# Substitutions in a minibinder against an actinomycete monooxygenase

The target is a monooxygenase from Actinomycetes, and the sequence used may represent a single domain of it. The binding site is mostly helical, spanning target residues A22 to G32 and R64 to S76, with additions from loops (L33, P34, H77) and strands (including Y8 and Y54).

Target sequence: MTLLQVNYERALPHDDEEQATALRHAAQAISGLPGLIWKIWLYDDDAHVAGGLYLFDSEANARRWGDGPMETALGSHPGIGRIDKRYFAVDAELSAVTGAQPTLAPAPLAARSGGS

Starting binder, 71 residues: GAARRRRLTEKEAEYLKNPENREFAAEVVRNNTNLSPEEKAEALRILREVEPGIPFDEDIAYVILLGFAPQ

Folding the sequences together gives this model.
């Protein structure tokens, strides 16, 4: 498993109405990334930082997204500044000791299947 | 949802003319559990028929235009 860590400068706060609407749509699209297990969406409005932690089943799938469309999208948006992107292998044994288990994709959730 | 229709811009069409970007978007569409069957069909049609000015449901823009998606 590969963790993609992304942090970037973002001028607008997380609760800006138009931005939040667009991010909800982006989250729906991102849910279909090949090999994505989950994404944790992150923000620190006081520091003007946003980002995410993506867990992928492989480095290849993480890099298809992170070096491909993700990097293109971040580079094209006004109000997005400096980007910090890193790829990590997951230490499964140590992570399990601290309660983070290596997981296969969970069984289908009661998520918003069937679209809007 | 109420279909807000919009048109591919020249930049968006150029992005999708790259076969790698089209193939990636098609995989995302097929994997997606949040899209209706109608939305999937329209997304896959746009990916086959890429041209500037083609009208489509705005709700699918985020899945086919990931190189423009906000983060």
């Amino acid at each position: 498993m590969t963790l993609l860590q992304v942090n970037y400068e973002r001028a607008l706060p997380h609760d800006d109405e138009e931005q939040a609407t667009a991010l909800r749509h982006a989250a729906q699209a991102i849910s279909g990334l090949p090999g994505l297990i989950w994404k944790i969406w992150l923000y620190d409005d006081d520091a003007h930082v946003a980002g995410g932690l993506y867990l992928f089943d492989s480095e290849a799938n993480a890099r298809r997204w992170g070096d491909g469309p993700m990097e293109t999208a971040l580079g094209s948006h006004p109000g997005i500044g400096r980007i910090d992107k890193r790829y990590f292998a997951v230490d499964a044994e140590l992570s399990a000791v601290t309660g983070a288990q290596p997981t296969l994709a969970p069984a289908p959730l009661a998520a918003r299947s069937g679209g809007s | 949802g109420a279909a807000r229709r919009r048109r591919l811009t020249e930049k968006e069409a150029e992005y999708l003319k790259n076969p790698e970007n089209r193939e990636f978007a098609a995989e995302v569409v097929r994997n997606n559990t949040n899209l209706s069957p109608e939305e999937k069909a329209e997304a896959l049609r746009i990916l086959r028929e890429v041209e500037p000015g083609i009208p489509f449901d705005e709700d699918i823009a985020y899945v086919i235009l990931l190189g423009f998606a906000p983060q």

The binder meets this site through helix 2 and the loop after it, and through helix 4 and the C-terminal loop. Each mutant carries one binder substitution and is compared with its parent, the best design up to that point. All structures and binding effects described here are predicted by computation rather than measured.

## F24Q

Predicted affinity falls with F24Q. In the parent, this helix 2 phenylalanine lies against target L33, P34, R64, W65 and P69, bridging both halves of the site. Glutamine retains only L33 and P69, and a polar amide is probably a poor replacement for a ring in this largely nonpolar patch. Elsewhere, binder V28 gains contact with target A29, while binder N34 loses its hydrogen bond to target S31.

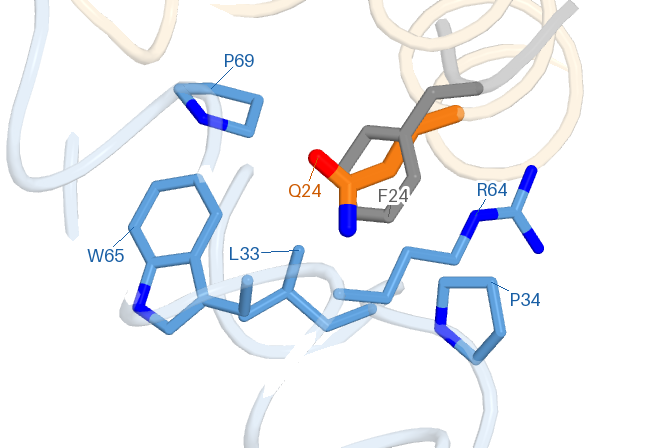
Binder F24Q beside target L33, P34, R64, W65 and P69, with the old side chain in gray, the new one in orange and target residues in blue. The close-ups each come from a single predicted structure, whose polar contacts are dashed; the text goes by what most predictions agree on, which may be fewer bonds.

## F24A

F24A is expected to reduce affinity greatly. The mutant cannot be placed reliably on the target, so its contacts are unknown. A methyl group would leave most of the ring's space empty, which together with F24Q suggests that this position needs nonpolar bulk.

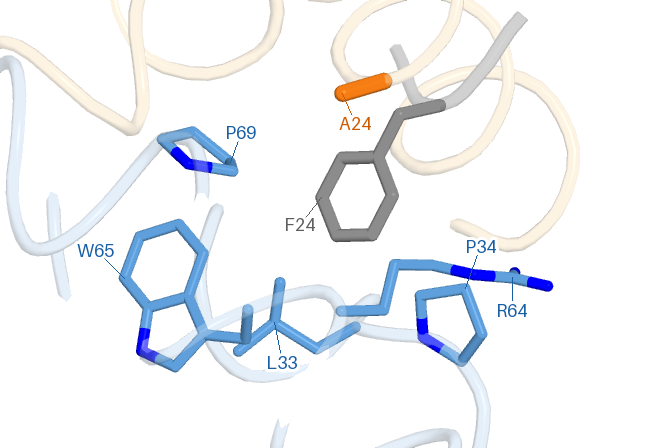
Binder F24A with target L33, P34, R64, W65 and P69.

## L66W

The predicted effect of L66W is negative. Binder L66, in the C-terminal loop, rests against target W65. The much larger indole may not fit there, although the modelled binding mode is too uncertain to show a clash.

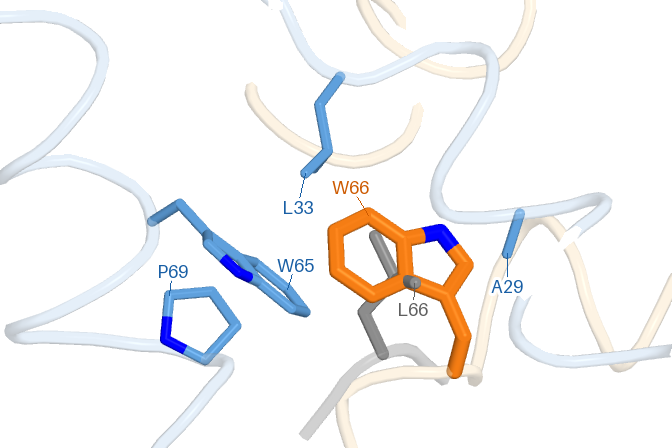
Binder L66W among target A29, L33, W65 and P69.

## E27M

E27M lowers predicted affinity. The parent's glutamate, on helix 2, contacts target P34 and forms a salt bridge with target R64. Methionine reaches both residues but cannot pair with the arginine's charge, the likely cause of the decline. Binder L66 also gains contact with target A29, while binder Y62 and Q71 lose contact with target A22 and Y8, respectively.

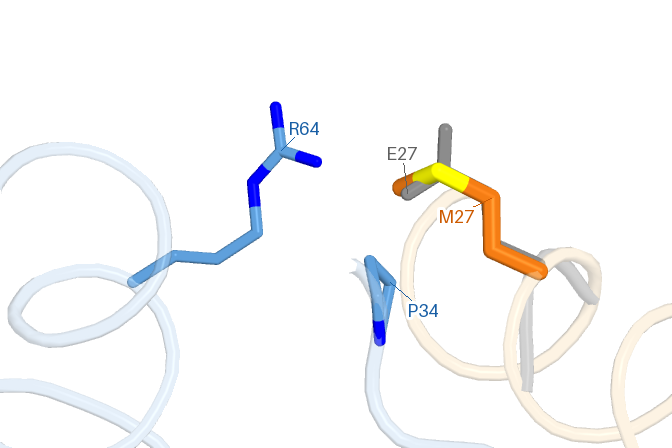
Binder E27M next to target P34 and R64.

## N31S

With N31S, predicted affinity falls. Binder N31, on helix 2, hydrogen-bonds to the backbone of target G32 and also lies snugly against that residue. The shorter serine preserves the bond but loses the packing, so the hydrogen bond alone appears not to account for the asparagine's value.

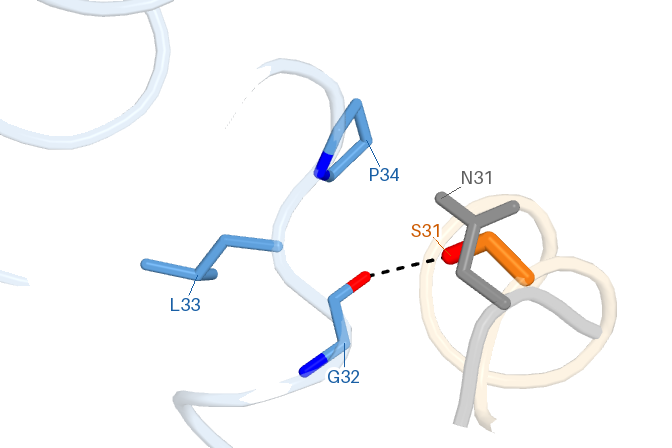
Binder N31S near target G32, L33 and P34.

## N31Y

N31Y is expected to reduce affinity. No dependable model of the complex emerges, leaving the fate of the G32 contacts unknown. Because glycine lacks a side chain, the target backbone is within close reach here, and a compact amide may suit it better than a bulky phenol.

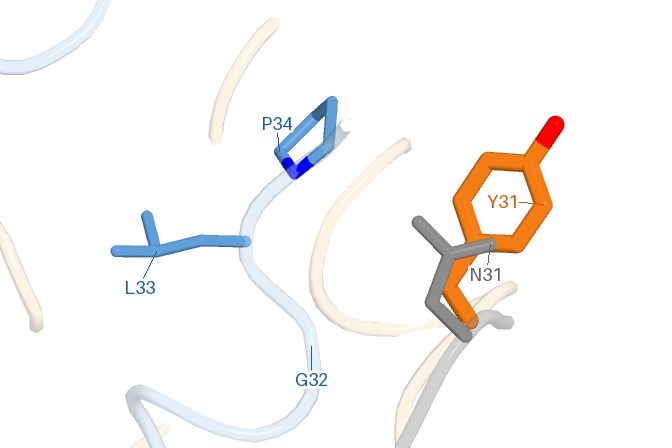
Binder N31Y with target G32, L33 and P34.

## E27T

For E27T, the predicted effect is negative. Threonine keeps the contact with target P34 but is short and uncharged, and no longer engages target R64. Binder Q71 also loses its hydrogen bond to target Y54. Both replacements of E27 give up the salt bridge, which points to the charge as the useful feature.

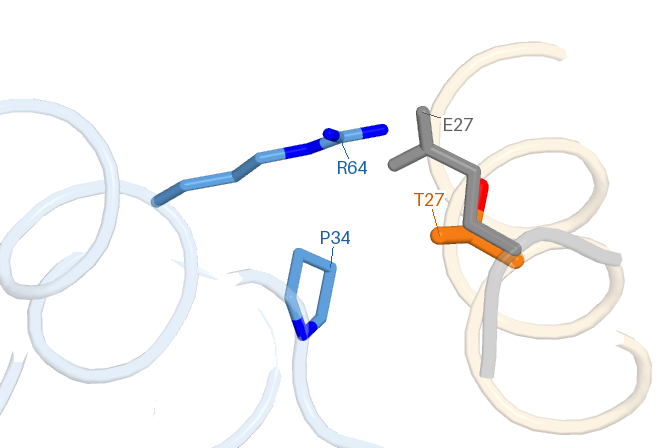
Binder E27T beside target P34 and R64.

## G67P

G67P leaves predicted affinity essentially unchanged. Binder G67, in the C-terminal loop, forms a backbone-to-backbone hydrogen bond with target A73. Proline maintains it and adds contacts with target P69 and T72, while binder L66 and Q71 pick up target A29 and A73, respectively. The contacts do not explain why these additions bring no benefit, and glycine is retained.

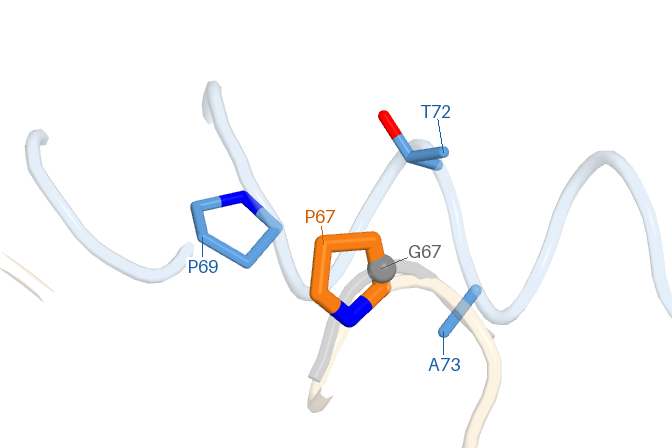
Binder G67P alongside target P69, T72 and A73.

## P70M

Predicted affinity stays about level with P70M. Binder P70, near the C-terminus, nestles among target A22, L23, A26 and H77, whereas methionine only grazes target S76 and the binder shifts position. Binder L66 gains target A29 and I30, but binder F24 loses target P34 and R64, and binder Y62 loses target A22. Gains and losses may offset one another, and the substitution is not carried forward.

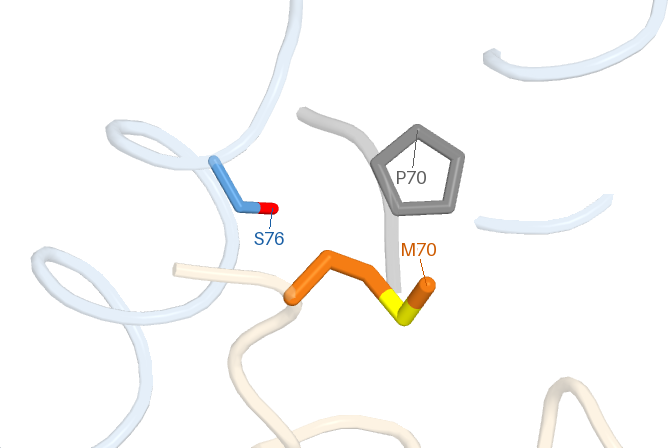
Binder P70M near target S76, with the old binder superimposed on the new pose.

## V28L

Predicted affinity drops with V28L. The parent's valine sits on helix 2 against target G32 and L33. Leucine is similarly nonpolar but reaches farther and may crowd this close approach. The mutant's placement is uncertain, so that explanation remains tentative.

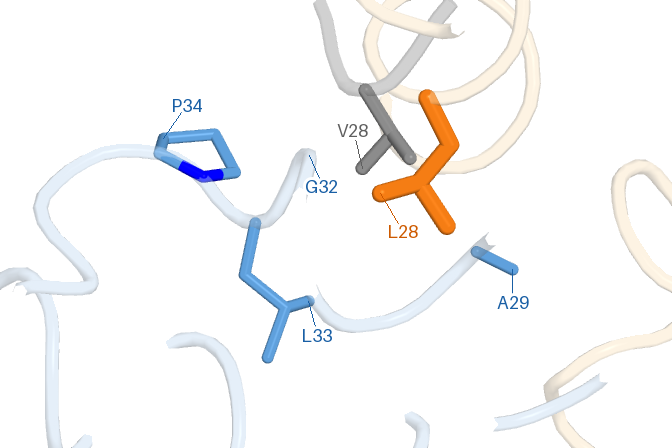
Binder V28L among target A29, G32, L33 and P34.

## L66Y

L66Y has a strongly negative predicted effect. As with tryptophan at this position, there is no trustworthy arrangement from which to read contacts. The two results suggest that the space beside target W65 accommodates a branched aliphatic side chain more readily than a large, rigid ring.

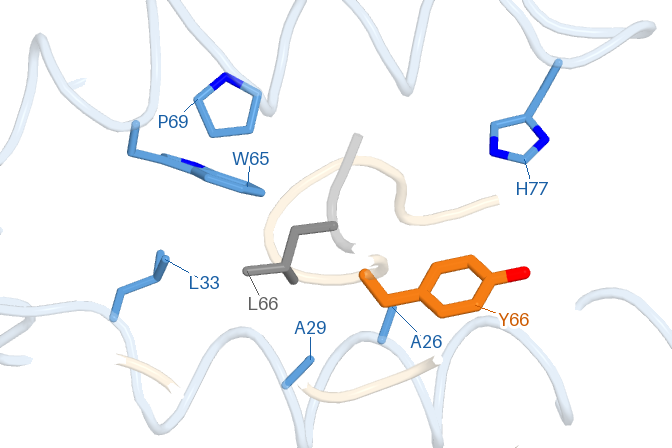
Binder L66Y with target A26, A29, L33, W65, P69 and H77.

## N32Q

N32Q is expected to enhance affinity. Binder N32, in the loop after helix 2, hydrogen-bonds to the backbone of target Q28. Glutamine bonds to the backbones of both Q28 and A29, plausibly because its extra methylene brings the amide within reach of both. Binder Y15 and L66 also gain contact with target T72 and A29, respectively, while binder N34 loses its hydrogen bond to target S31. This mutant becomes the parent.

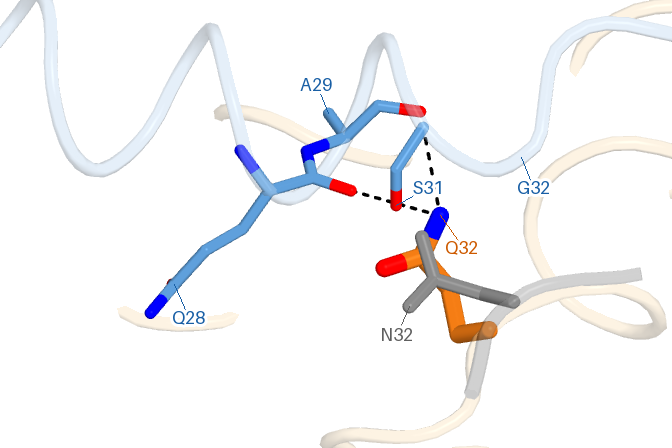
Binder N32Q beside target Q28, A29, S31 and G32.

## L66S

L66S reduces predicted affinity. In the current parent, leucine contacts target A29 and W65, both of which the small, polar serine only brushes. Binder V28 gains target A29, but binder Y15 loses target T72, binder Y62 loses target A22, and the backbone of binder F68 loses its hydrogen bond to target H77. Taken with the aromatic mutants, this suggests a preference for a medium-sized hydrophobic residue.

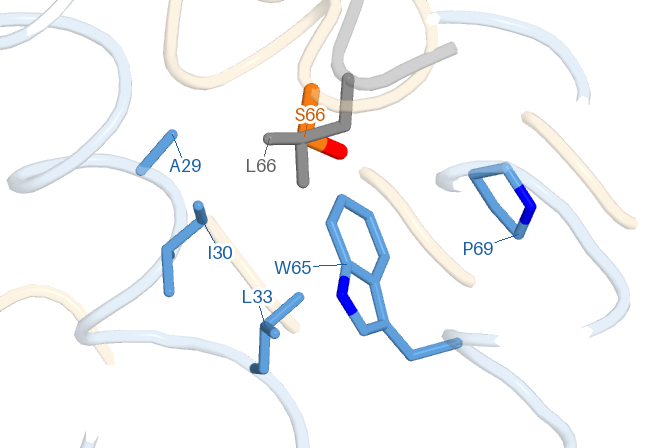
Binder L66S among target A29, I30, L33, W65 and P69.

## A69I

Predicted affinity rises sharply with A69I. Binder A69, in the C-terminal loop, makes only marginal contact with target A26, A73 and H77. Isoleucine settles against target A26 and I30, probably filling a hydrophobic space that alanine leaves open. Binder L66 trades target A29 for target P69, and binder Y15 and Q71 lose their packing against target T72 and Y8, respectively. The new parent carries both N32Q and A69I.

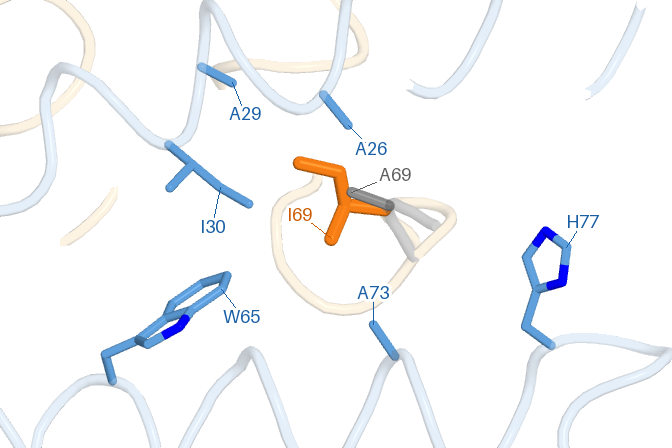
Binder A69I with target A26, A29, I30, W65, A73 and H77.

## G67F

The predicted effect of G67F is negative. The backbone hydrogen bond to target A73 persists, and the ring contacts target P69, which binder L66 no longer reaches. Binder Y62 gains target Q28 and A29, binder V63 loses target A29, and binder Y15 regains target T72. Since proline was tolerated in an earlier parent, glycine does not seem essential, but the larger ring may displace neighboring side chains.

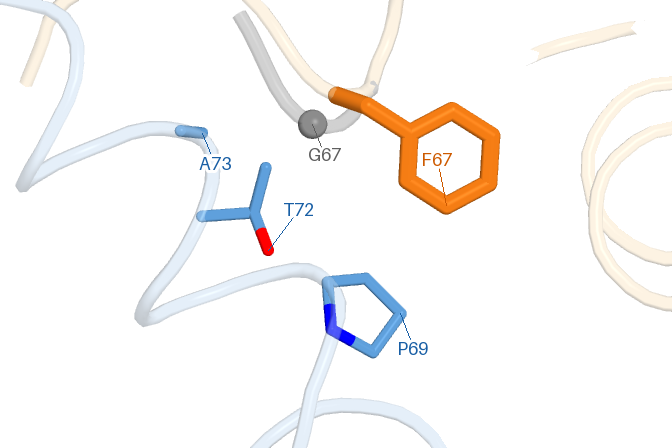
Binder G67F next to target P69, T72 and A73.

## F68D

F68D is expected to reduce affinity substantially. In the parent, this loop phenylalanine only skims target A73 and H77, and aspartate does much the same while also brushing S76. Binder Q71 loses a backbone hydrogen bond to target R10 and regains packing against target Y8. These small changes do not readily explain so large an effect. The ring may instead support the shape of the binder's own loop.

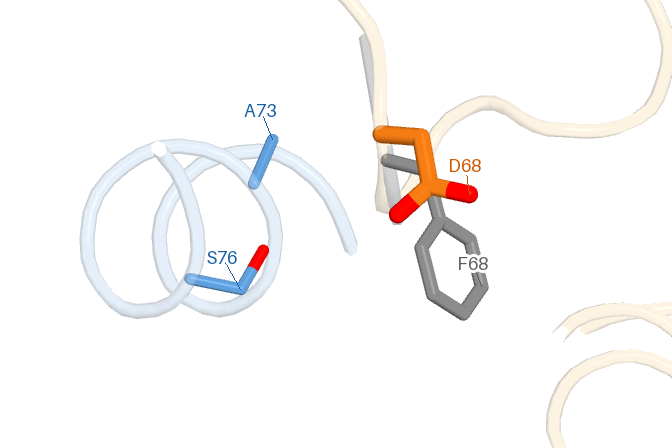
Binder F68D near target A73 and S76.

## Final design

The best design combines N32Q and A69I. Its predicted affinity is far above that of the starting binder, and its interface is modelled with confidence.

Final sequence: GAARRRRLTEKEAEYLKNPENREFAAEVVRNQTNLSPEEKAEALRILREVEPGIPFDEDIAYVILLGFIPQ

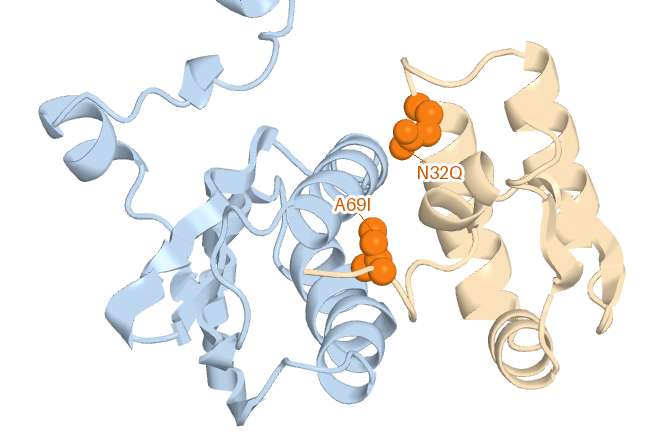
The final complex, with the target in pale blue, the binder in pale orange and the side chains that differ from the start as orange spheres.

## What the target wants from a binder

The predictions favor nonpolar side chains sized to their sites. Binder F24 spans the patch formed by target L33, P34, R64, W65 and P69, and a compact V28 meets target G32 and L33. In the C-terminal loop, leucine is preferred at binder position 66, beside target W65, and isoleucine at position 69, against target A26 and I30.

The favored polar residues have specific partners: the charge of binder E27 pairs with target R64, and the amides of binder N31 and Q32 reach the target backbone at G32 and at Q28 and A29, respectively. Binder N34, Y62, V63 and Q71 also contribute contacts but are untested. Proline at position 67 and methionine at 70 are tolerated without predicted gain.

The predictions argue against a small or polar residue at binder positions 24 and 66, loss of the charge at 27, a longer side chain at 28, serine or tyrosine at 31, and aromatic rings at 66 or 67. They also strongly disfavor aspartate in place of F68, even though that ring has little direct contact with the target.